The target was an isochorismatase-like domain-containing protein.

Target sequence: MSEQPQVLLVIDVQNGFVTPQSEHVVRPLENLQYEFDYVIFTKFYNPDPSPFRKFIGFDRMKQHSAQTDLALQPRDDAVIISRPIYSGVTEALLVRLKTWGMREVFIAGMATDSSVLKTAIDLFELNIRPWVLQDLCASDKGGDFHDAGLKILGNMIGPQHIINSCGPEADVAKR

Starting minibinder: MKKKRKKKRKRKSLKKKLKQPLMTLEQLIKILMSGKTDPSEREQLIEEIIQAIKEIIKVIKEMKK

This is the structural model for those sequences.
């Protein structure tokens, strides 16, 4: 009878990850957030020291830098979660999903091949159904990394859970 | 849908509107008090608690109107 509430999880749409290859998701996500009952934005930050700096030489997204700022305006009631790891599945996220009674999550943002991928797999392993909005995911490393991320996601969480944000597929996900 | 236009907007009692943010706050405090939280995550957990408190304050301010 009443519509099942829906949560949108927007992964790391931050100034430091916006490139010509990824910028196309920013404005659509800023608009899409109003279609959901709940919205969570994650922010990555890179502390000193970190495995990102030590193991792969990634020194960007320093804590408190302008690079970490969201590249869009979150709605007033959005939950914002900062963390220094790939996965968006933190204790804070799980508390929110539990208190809202959420058994599935719609996922978008950056990067398809890293934080989006890790987050979707972690939700899957916690028996929380992940719906990846492929048209609103991007990689700052470009389309090849994005496509690779989607291929791996399809294999790991099921290709039926890779959907588009517009049209019947989003509504089908509610089943 | 048009009939739902006049559907009563359930004006949730103060108690109902506070349920989710109070549950969120309670759970976050339990995690913080467990002593099992990685020190690197403590600051973020406190920020989440602050967010839940702001949600509660917002509901109370709406009641004053």
């Amino acid at each position: 009878m009443s519509e099942q509430p829906q949560v949108l999880l927007v992964i790391d749409v931050q100034n430091g990850f916006v490139t010509p290859q990824s910028e196309h998701v920013v404005r659509p996500l800023e608009n899409l957030q109003y279609e959901f009952d709940y919205v969570i934005f994650t922010k990555f930050y890179n502390p000193d020291p970190s495995p990102f700096r030590k193991f792969i030489g990634f020194d960007r997204m320093k804590q408190h830098s302008a690079q970490t700022d969201l590249a869009l305006q979150p709605r007033d009631d959005a939950v914002i979660i900062s963390r220094p790891i790939y996965s968006g599945v933190t204790e804070a996220l799980l508390v929110r999903l539990k208190t809202w009674g959420m058994r599935e999550v719609f996922i978008a943002g950056m990067a398809t091949d890293s934080s989006v991928l890790k987050t979707a797999i972690d939700l899957f392993e916690l028996n929380i159904r992940p719906w990846v909005l492929q048209d609103l995911c991007a990689s700052d490393k470009g389309g090849d990394f994005h496509d690779a991320g989607l291929k791996i996601l399809g294999n790991m969480i099921g290709p039926q859970h890779i959907i588009n944000s517009c049209g019947p597929e989003a509504d089908v996900a509610k089943r | 849908m048009k009939k739902k236009r006049k559907k009563k907007r359930k004006r949730k009692s103060l108690k109902k509107k506070l349920k989710q943010p109070l549950m969120t706050l309670e759970q976050l405090i339990k995690i913080l008090m467990s002593g099992k939280t990685d020190p690197s995550e403590r600051e973020q957990l406190i920020e989440e608690i602050i967010q839940a408190i702001k949600e509660i304050i917002k509901v109370i301010k709406e009641m004053k109107k």

Every structure and binding effect described here was predicted by computation, and none was measured.

Our first mutant combined Ile31→His, in the binder's first helix, with Gln51→Asp, in its second. The predicted effect was negative. Neither the mutant nor the starting design could be placed reliably on the target, so there were no contacts to explain the result. The starting design remained the template, meaning the best design so far, on which each new mutant was built and against which it was judged.

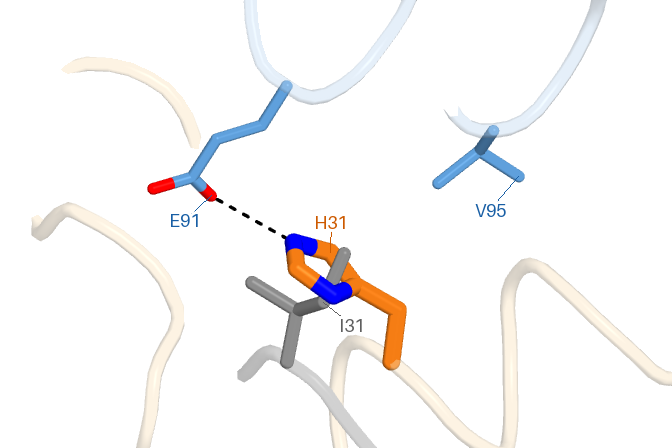
Ile31→His is shown with target Glu91 and Val95, with the old side chain gray, the new one orange and the target's residues blue. Each close-up shows one of several predicted models, with close polar atoms joined by dashes; the text follows the consensus of the predictions, so the two can differ.

Next came Ala52→Leu, in the second helix, which the calculation disfavored. Leucine takes up much more room than alanine, but with the binding position uncertain both before and after, we could not tell whether bulk was responsible.

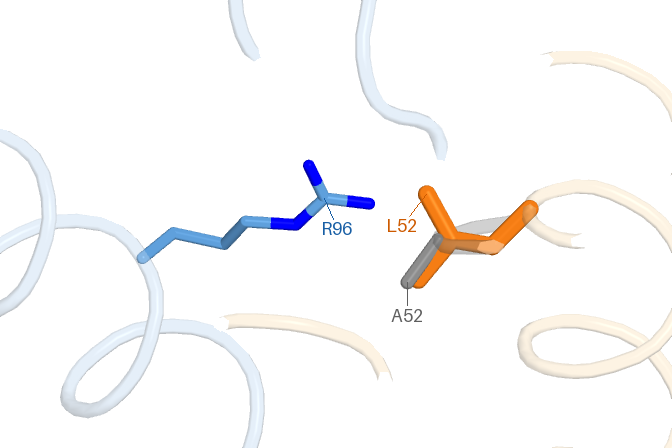
Ala52→Leu is shown with target Arg96.

Thr24→Ser, in the first helix, was predicted to be harmless but no help. It removed a methyl group and kept the hydroxyl. The binder still had no well-defined place on the target, and the template stayed as it was.

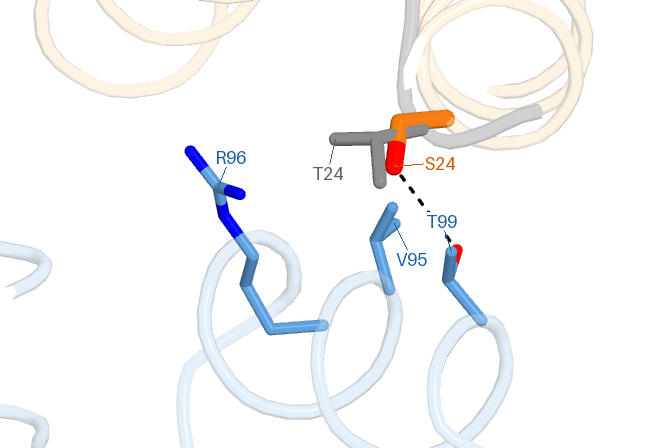
Thr24→Ser is shown with target Val95, Arg96 and Thr99.

With Glu48→Gln, in the second helix, the modelled interface improved. A credible arrangement emerged, in which the new glutamine hydrogen-bonded to the backbone of Ile80, on a strand of the target. Glutamine is about the size of glutamate, but its neutral amide can donate a hydrogen bond as well as accept one. That probably suited an exposed stretch of backbone better than a charged carboxylate did. This mutant became the template.

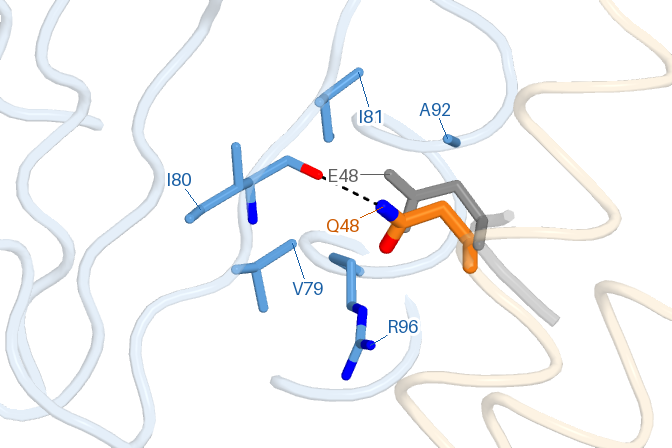
Glu48→Gln is shown with target Val79, Ile80, Ile81, Ala92 and Arg96.

Arg9→Tyr, in the binder's basic N-terminal tail, made no real difference to the prediction. Neither side chain kept a persistent contact with the target. Further along the binder, Gln20 came to rest against target Thr99, while Met23 lost its packing and Thr24 its hydrogen bond to that same residue. The mutation was not kept.

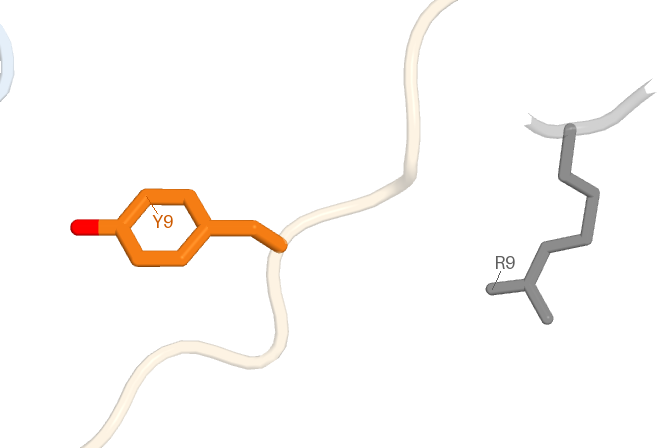
Arg9→Tyr is shown with the old binder laid onto the new pose and no target residue close enough to draw.

Glu55→Trp, in the second helix, was predicted to destabilize the complex. In the template, the binder's Glu55 formed a salt bridge with Arg96, on a helix of the target. Tryptophan is large and uncharged and could not replace that pairing, which may be why the mutant no longer docked convincingly.

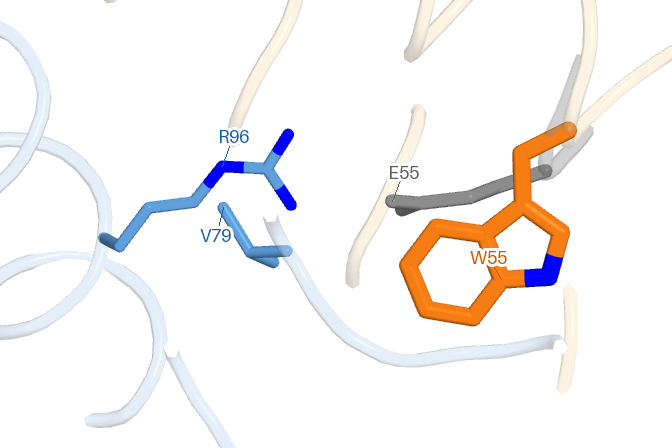
Glu55→Trp is shown with target Val79 and Arg96.

The following mutant paired Glu41→Arg with Glu55→Gln, both in the second helix, and the modelled interface deteriorated. The binder's Glu41 had packed against target Glu91 and hydrogen-bonded to its backbone, despite their like charges. Arginine might have seemed a better partner there, but the mutant also gave up the charge that paired with Arg96, and its placement became uncertain. We could not apportion the loss between the mutations.

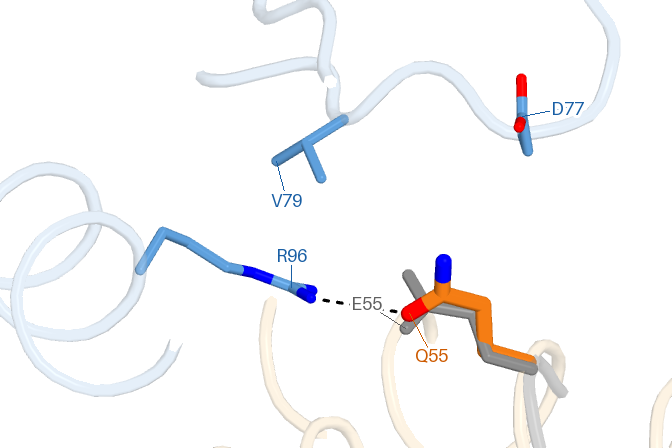
Glu55→Gln is shown with target Asp77, Val79 and Arg96.

For Ala52→Thr, the predicted effect was neutral. The binder's alanine had only grazed target Arg96, whereas threonine hydrogen-bonded to it. A small polar side chain apparently fitted, but an added hydrogen bond did not translate into an advantage, and the template kept its alanine.

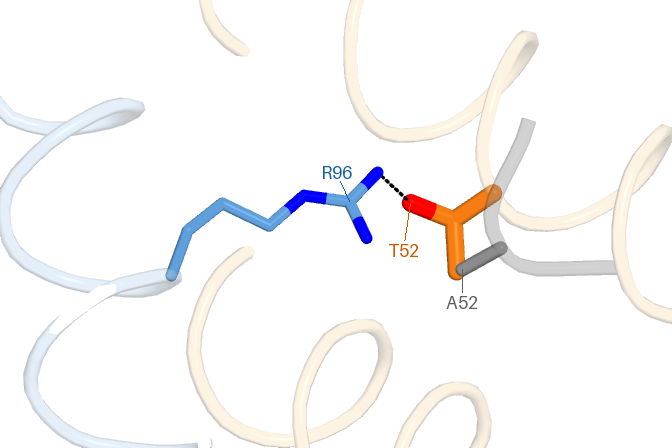
Ala52→Thr is shown with target Arg96.

Thr24→Gln was neither favored nor disfavored by the calculation. The binder's threonine had leaned on target Arg96 and hydrogen-bonded to Thr99. The longer glutamine lay across Val95, Arg96 and Thr99 and made its hydrogen bond to Arg96 instead, while binder Ile31 gained packing against target Glu91. Together with the serine result, this suggested that position 24 tolerated polar side chains of several sizes. Threonine stayed.

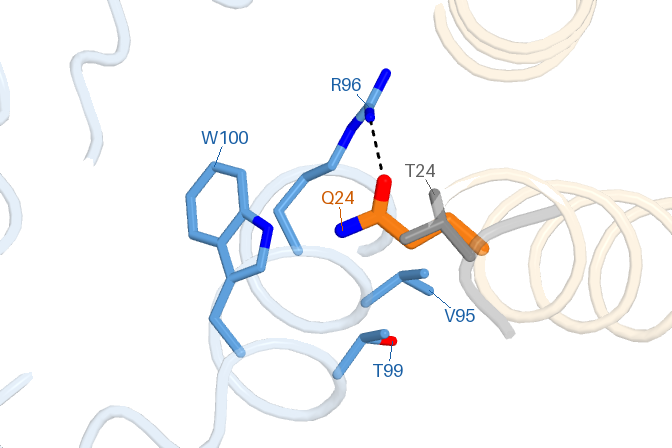
Thr24→Gln is shown with target Val95, Arg96, Thr99 and Trp100.

Then came Lys12→Val, in the tail, together with Pro21→Ala, in the first helix. The predicted effect was strongly positive. Lys12 had made no lasting contact, but valine packed against target Tyr38, a reasonable partner for a compact hydrophobic group. The binder shifted, and its Gln20 settled against Tyr38 and Thr99. Meanwhile its Met23 left Thr99, and its Gln51 lost a hydrogen bond to the backbone of target Ala78.

Neither proline nor alanine at position 21 held on to the target, although alanine restores a backbone NH and may have let the helix form more regularly. Since the mutations were never separated, the credit belonged to the pair, and both went into the template.

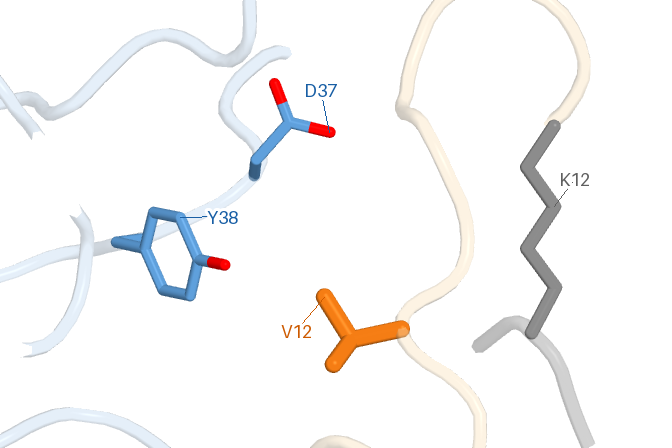
Lys12→Val is shown with target Asp37 and Tyr38, with the old binder laid onto the new pose.

Lys10→Arg, also in the tail, left the predicted complex about as favorable as before. The lysine had merely brushed target Asp37, and the arginine found no regular partner as the binder moved. Exchanging one positive side chain for another seemed to matter little at so marginal a position, and the lysine was retained.

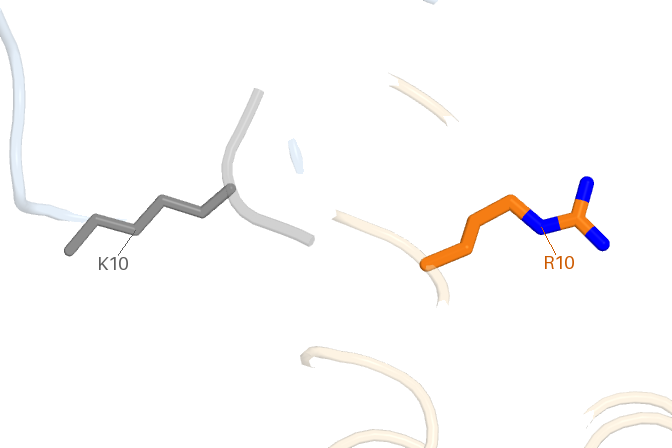
Lys10→Arg is shown with the old binder laid onto the new pose and no target residue near enough to appear.

The combination of Gln51→Asp and Ala52→Tyr was predicted to be very harmful. By now the binder's Gln51 was hydrogen-bonding to the backbone of target Ile80, and Ala52 sat just at the edge of Arg96. The mutant had no dependable binding position. Aspartate is shorter than glutamine and lacks its donor group, while tyrosine may have crowded Arg96. Either change, or both, could have been responsible.

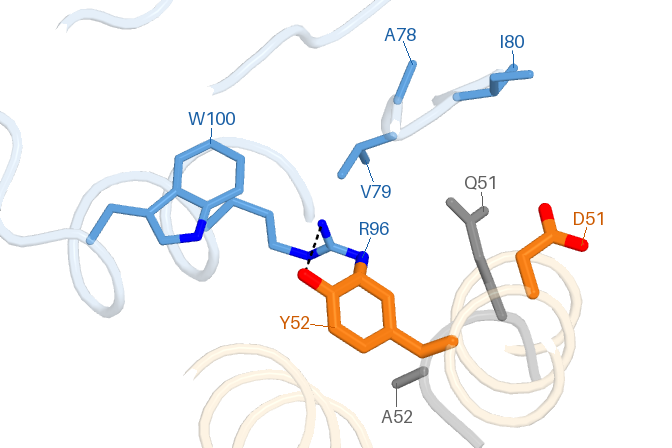
Gln51→Asp and Ala52→Tyr are shown with target Ala78, Val79, Ile80, Arg96 and Trp100.

The calculation disfavored the next mutation, Glu55→Ser. The salt bridge to target Arg96 disappeared, the short serine made no sustained contact in its place, and the binder shifted. Since a small neutral residue had now lost out as well as a bulky one, the missing interaction with Arg96 looked a better explanation than crowding alone.

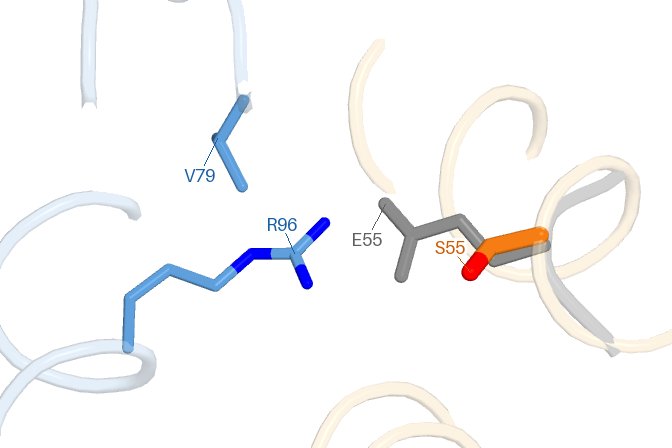
Glu55→Ser is shown with target Val79 and Arg96.

Ala52→Lys was predicted to destabilize the complex severely. Where alanine had lightly touched target Arg96, the mutant offered a long, positively charged side chain, and it could no longer be docked with confidence. Repulsion from the arginine may have contributed. Size, however, was the common thread at this position: threonine had been tolerated, while the mutants carrying leucine, tyrosine or lysine had all fallen behind their templates.

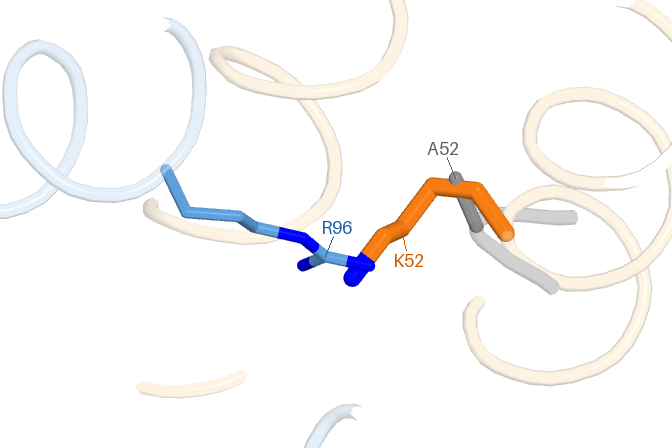
Ala52→Lys is shown with target Arg96, with the mutant laid onto the earlier design's pose.

Arg5→Ile, near the tip of the tail, had essentially no predicted effect. The arginine had been in glancing contact with target Glu35. After a shift of the binder, the isoleucine nestled among target Leu32, Phe36, Phe106, Leu133 and Ser165. Binder Lys3 also formed a salt bridge with target Glu104 and lay against Phe106 and Trp131. These new contacts looked attractive, and they did not explain the lack of any gain. The template was unchanged.

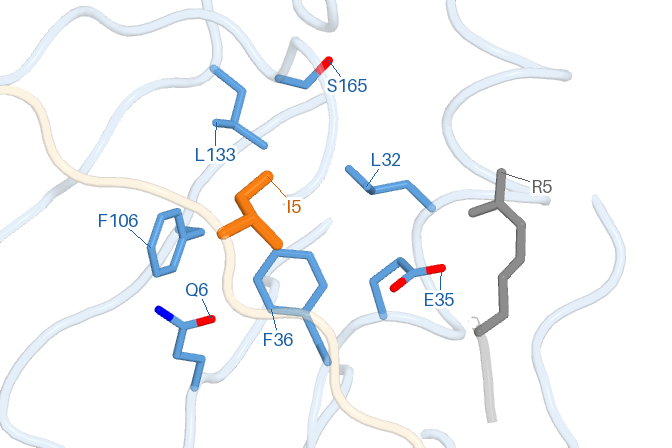
Arg5→Ile is shown with target Gln6, Leu32, Glu35, Phe36, Phe106, Leu133 and Ser165, with the old binder laid onto the new pose.

With Glu41→Gln and Glu55→Asp together, the modelled interface deteriorated. Gln41 removed the like-charge pairing with target Glu91 and hydrogen-bonded to that residue's backbone. Asp55 kept the negative charge but, being a methylene shorter, scarcely reached target Arg96. As the binder shifted, its Gln48 gained a hydrogen bond to Arg96, while Gln51 lost its bond to the Ile80 backbone and Lys58 its salt bridge to target Asp76. Neither mutation was isolated, but the result fitted the idea that position 55 needed glutamate's length as well as its charge.

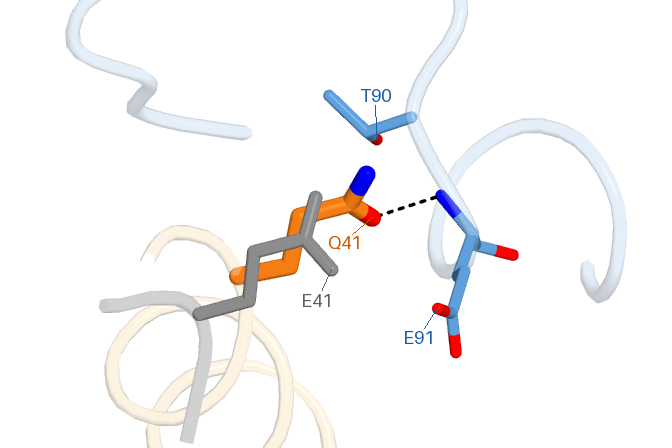
Glu41→Gln is shown with target Thr90 and Glu91.

Another mutant joined Lys4→Asn, in the tail, to Gln20→Val, in the first helix, and the predicted effect was negative. Position 4 had no stable partner with either side chain. The binder's Gln20, by contrast, had hydrogen-bonded to target Tyr38 and packed against Tyr38, Thr99 and Trp100. In the shifted mutant, the shorter, nonpolar valine kept Thr99 and Trp100 but let go of Tyr38. That was a plausible cause, though the tail mutation could not be ruled out.

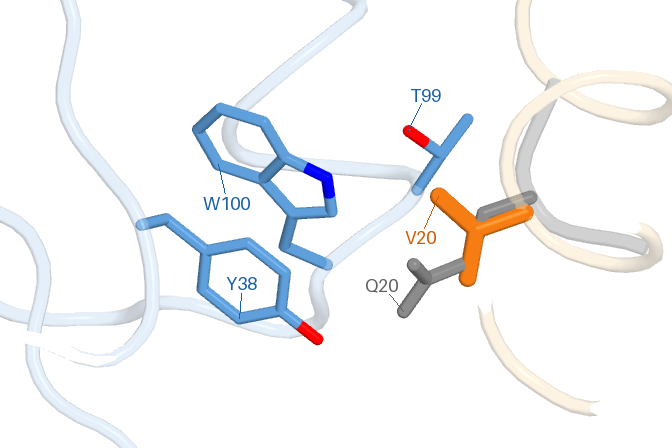
Gln20→Val is shown with target Tyr38, Thr99 and Trp100.

Arg9→Tyr was then made again, on the template that now carried Val12 and Ala21, and it was predicted to be helpful. Here the arginine had rested on target Phe36. The tyrosine packed against target Tyr34, Arg75 and Asp77 and hydrogen-bonded to Asp76, while its backbone formed a hydrogen bond with that of Tyr34. Nearby, binder Lys8 gained a salt bridge to target Glu3 and a hydrogen bond to Gln6, and binder Arg5 came against target Val172.

The same mutation had done nothing when position 9 was out of contact. The intervening pair of mutations had presumably brought the tail to where an aromatic ring with a hydrogen-bonding tip could be used. The tyrosine was kept.

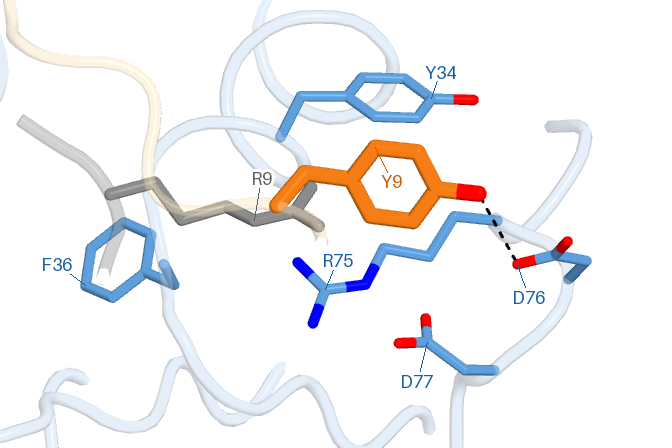
Arg9→Tyr is shown with target Tyr34, Phe36, Arg75, Asp76 and Asp77, with the old binder laid onto the new pose.

That mutant was the best design overall. It carried Arg9→Tyr, Lys12→Val, Pro21→Ala and Glu48→Gln, and the calculation favored it greatly over the starting design, now with a confidently modelled interface.

Final minibinder: MKKKRKKKYKRVSLKKKLKQALMTLEQLIKILMSGKTDPSEREQLIEQIIQAIKEIIKVIKEMKK

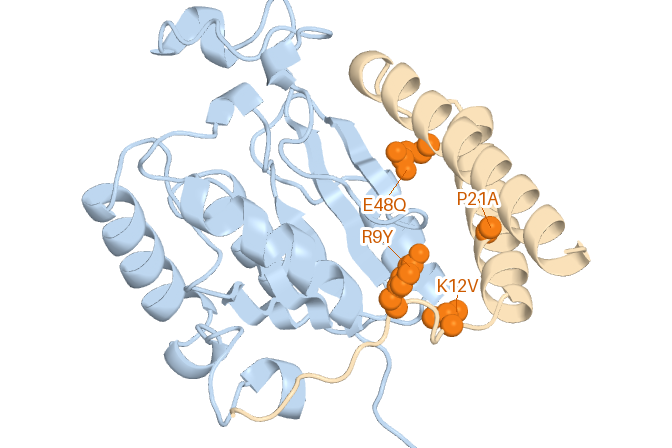
The whole final complex is shown with the target pale blue, the binder pale orange and the side chains that differ from the start as orange spheres.

So what did this target want from a binder? On the second helix, the predictions favored a neutral amide at position 48, bonding to the target's Ile80 backbone and packing on Ile81 and Ala92. Gln51 bonded to the Ile80 backbone too, though it was only ever mutated alongside another residue. Facing target Arg96, they favored a small residue at 52 and a full-length glutamate at 55.

Around target Tyr38, the favored designs had a compact hydrophobic residue at 12, introduced together with alanine in place of Pro21, and a glutamine at 20 that also reached Thr99 and Trp100. In that setting, tyrosine was preferred at 9, between target Tyr34 and the loop from Arg75 to Asp77. Positive side chains complemented the target's acidic residues in the final model: Arg5 paired with Glu35, Lys8 with Glu3, Arg11 with Asp37, Lys17 with Asp77 and Lys58 with Asp76. Most of these were never mutated, and Arg5 could be replaced without predicted cost.

The predictions argued against a large or positive side chain at 52 and against giving up the glutamate at 55. More tentatively, because these came only in double mutants, they argued against aspartate at 51 and valine at 20. Extra contacts at positions 5, 24 and 52 brought no predicted gain, so a busier interface was not by itself a more favored one.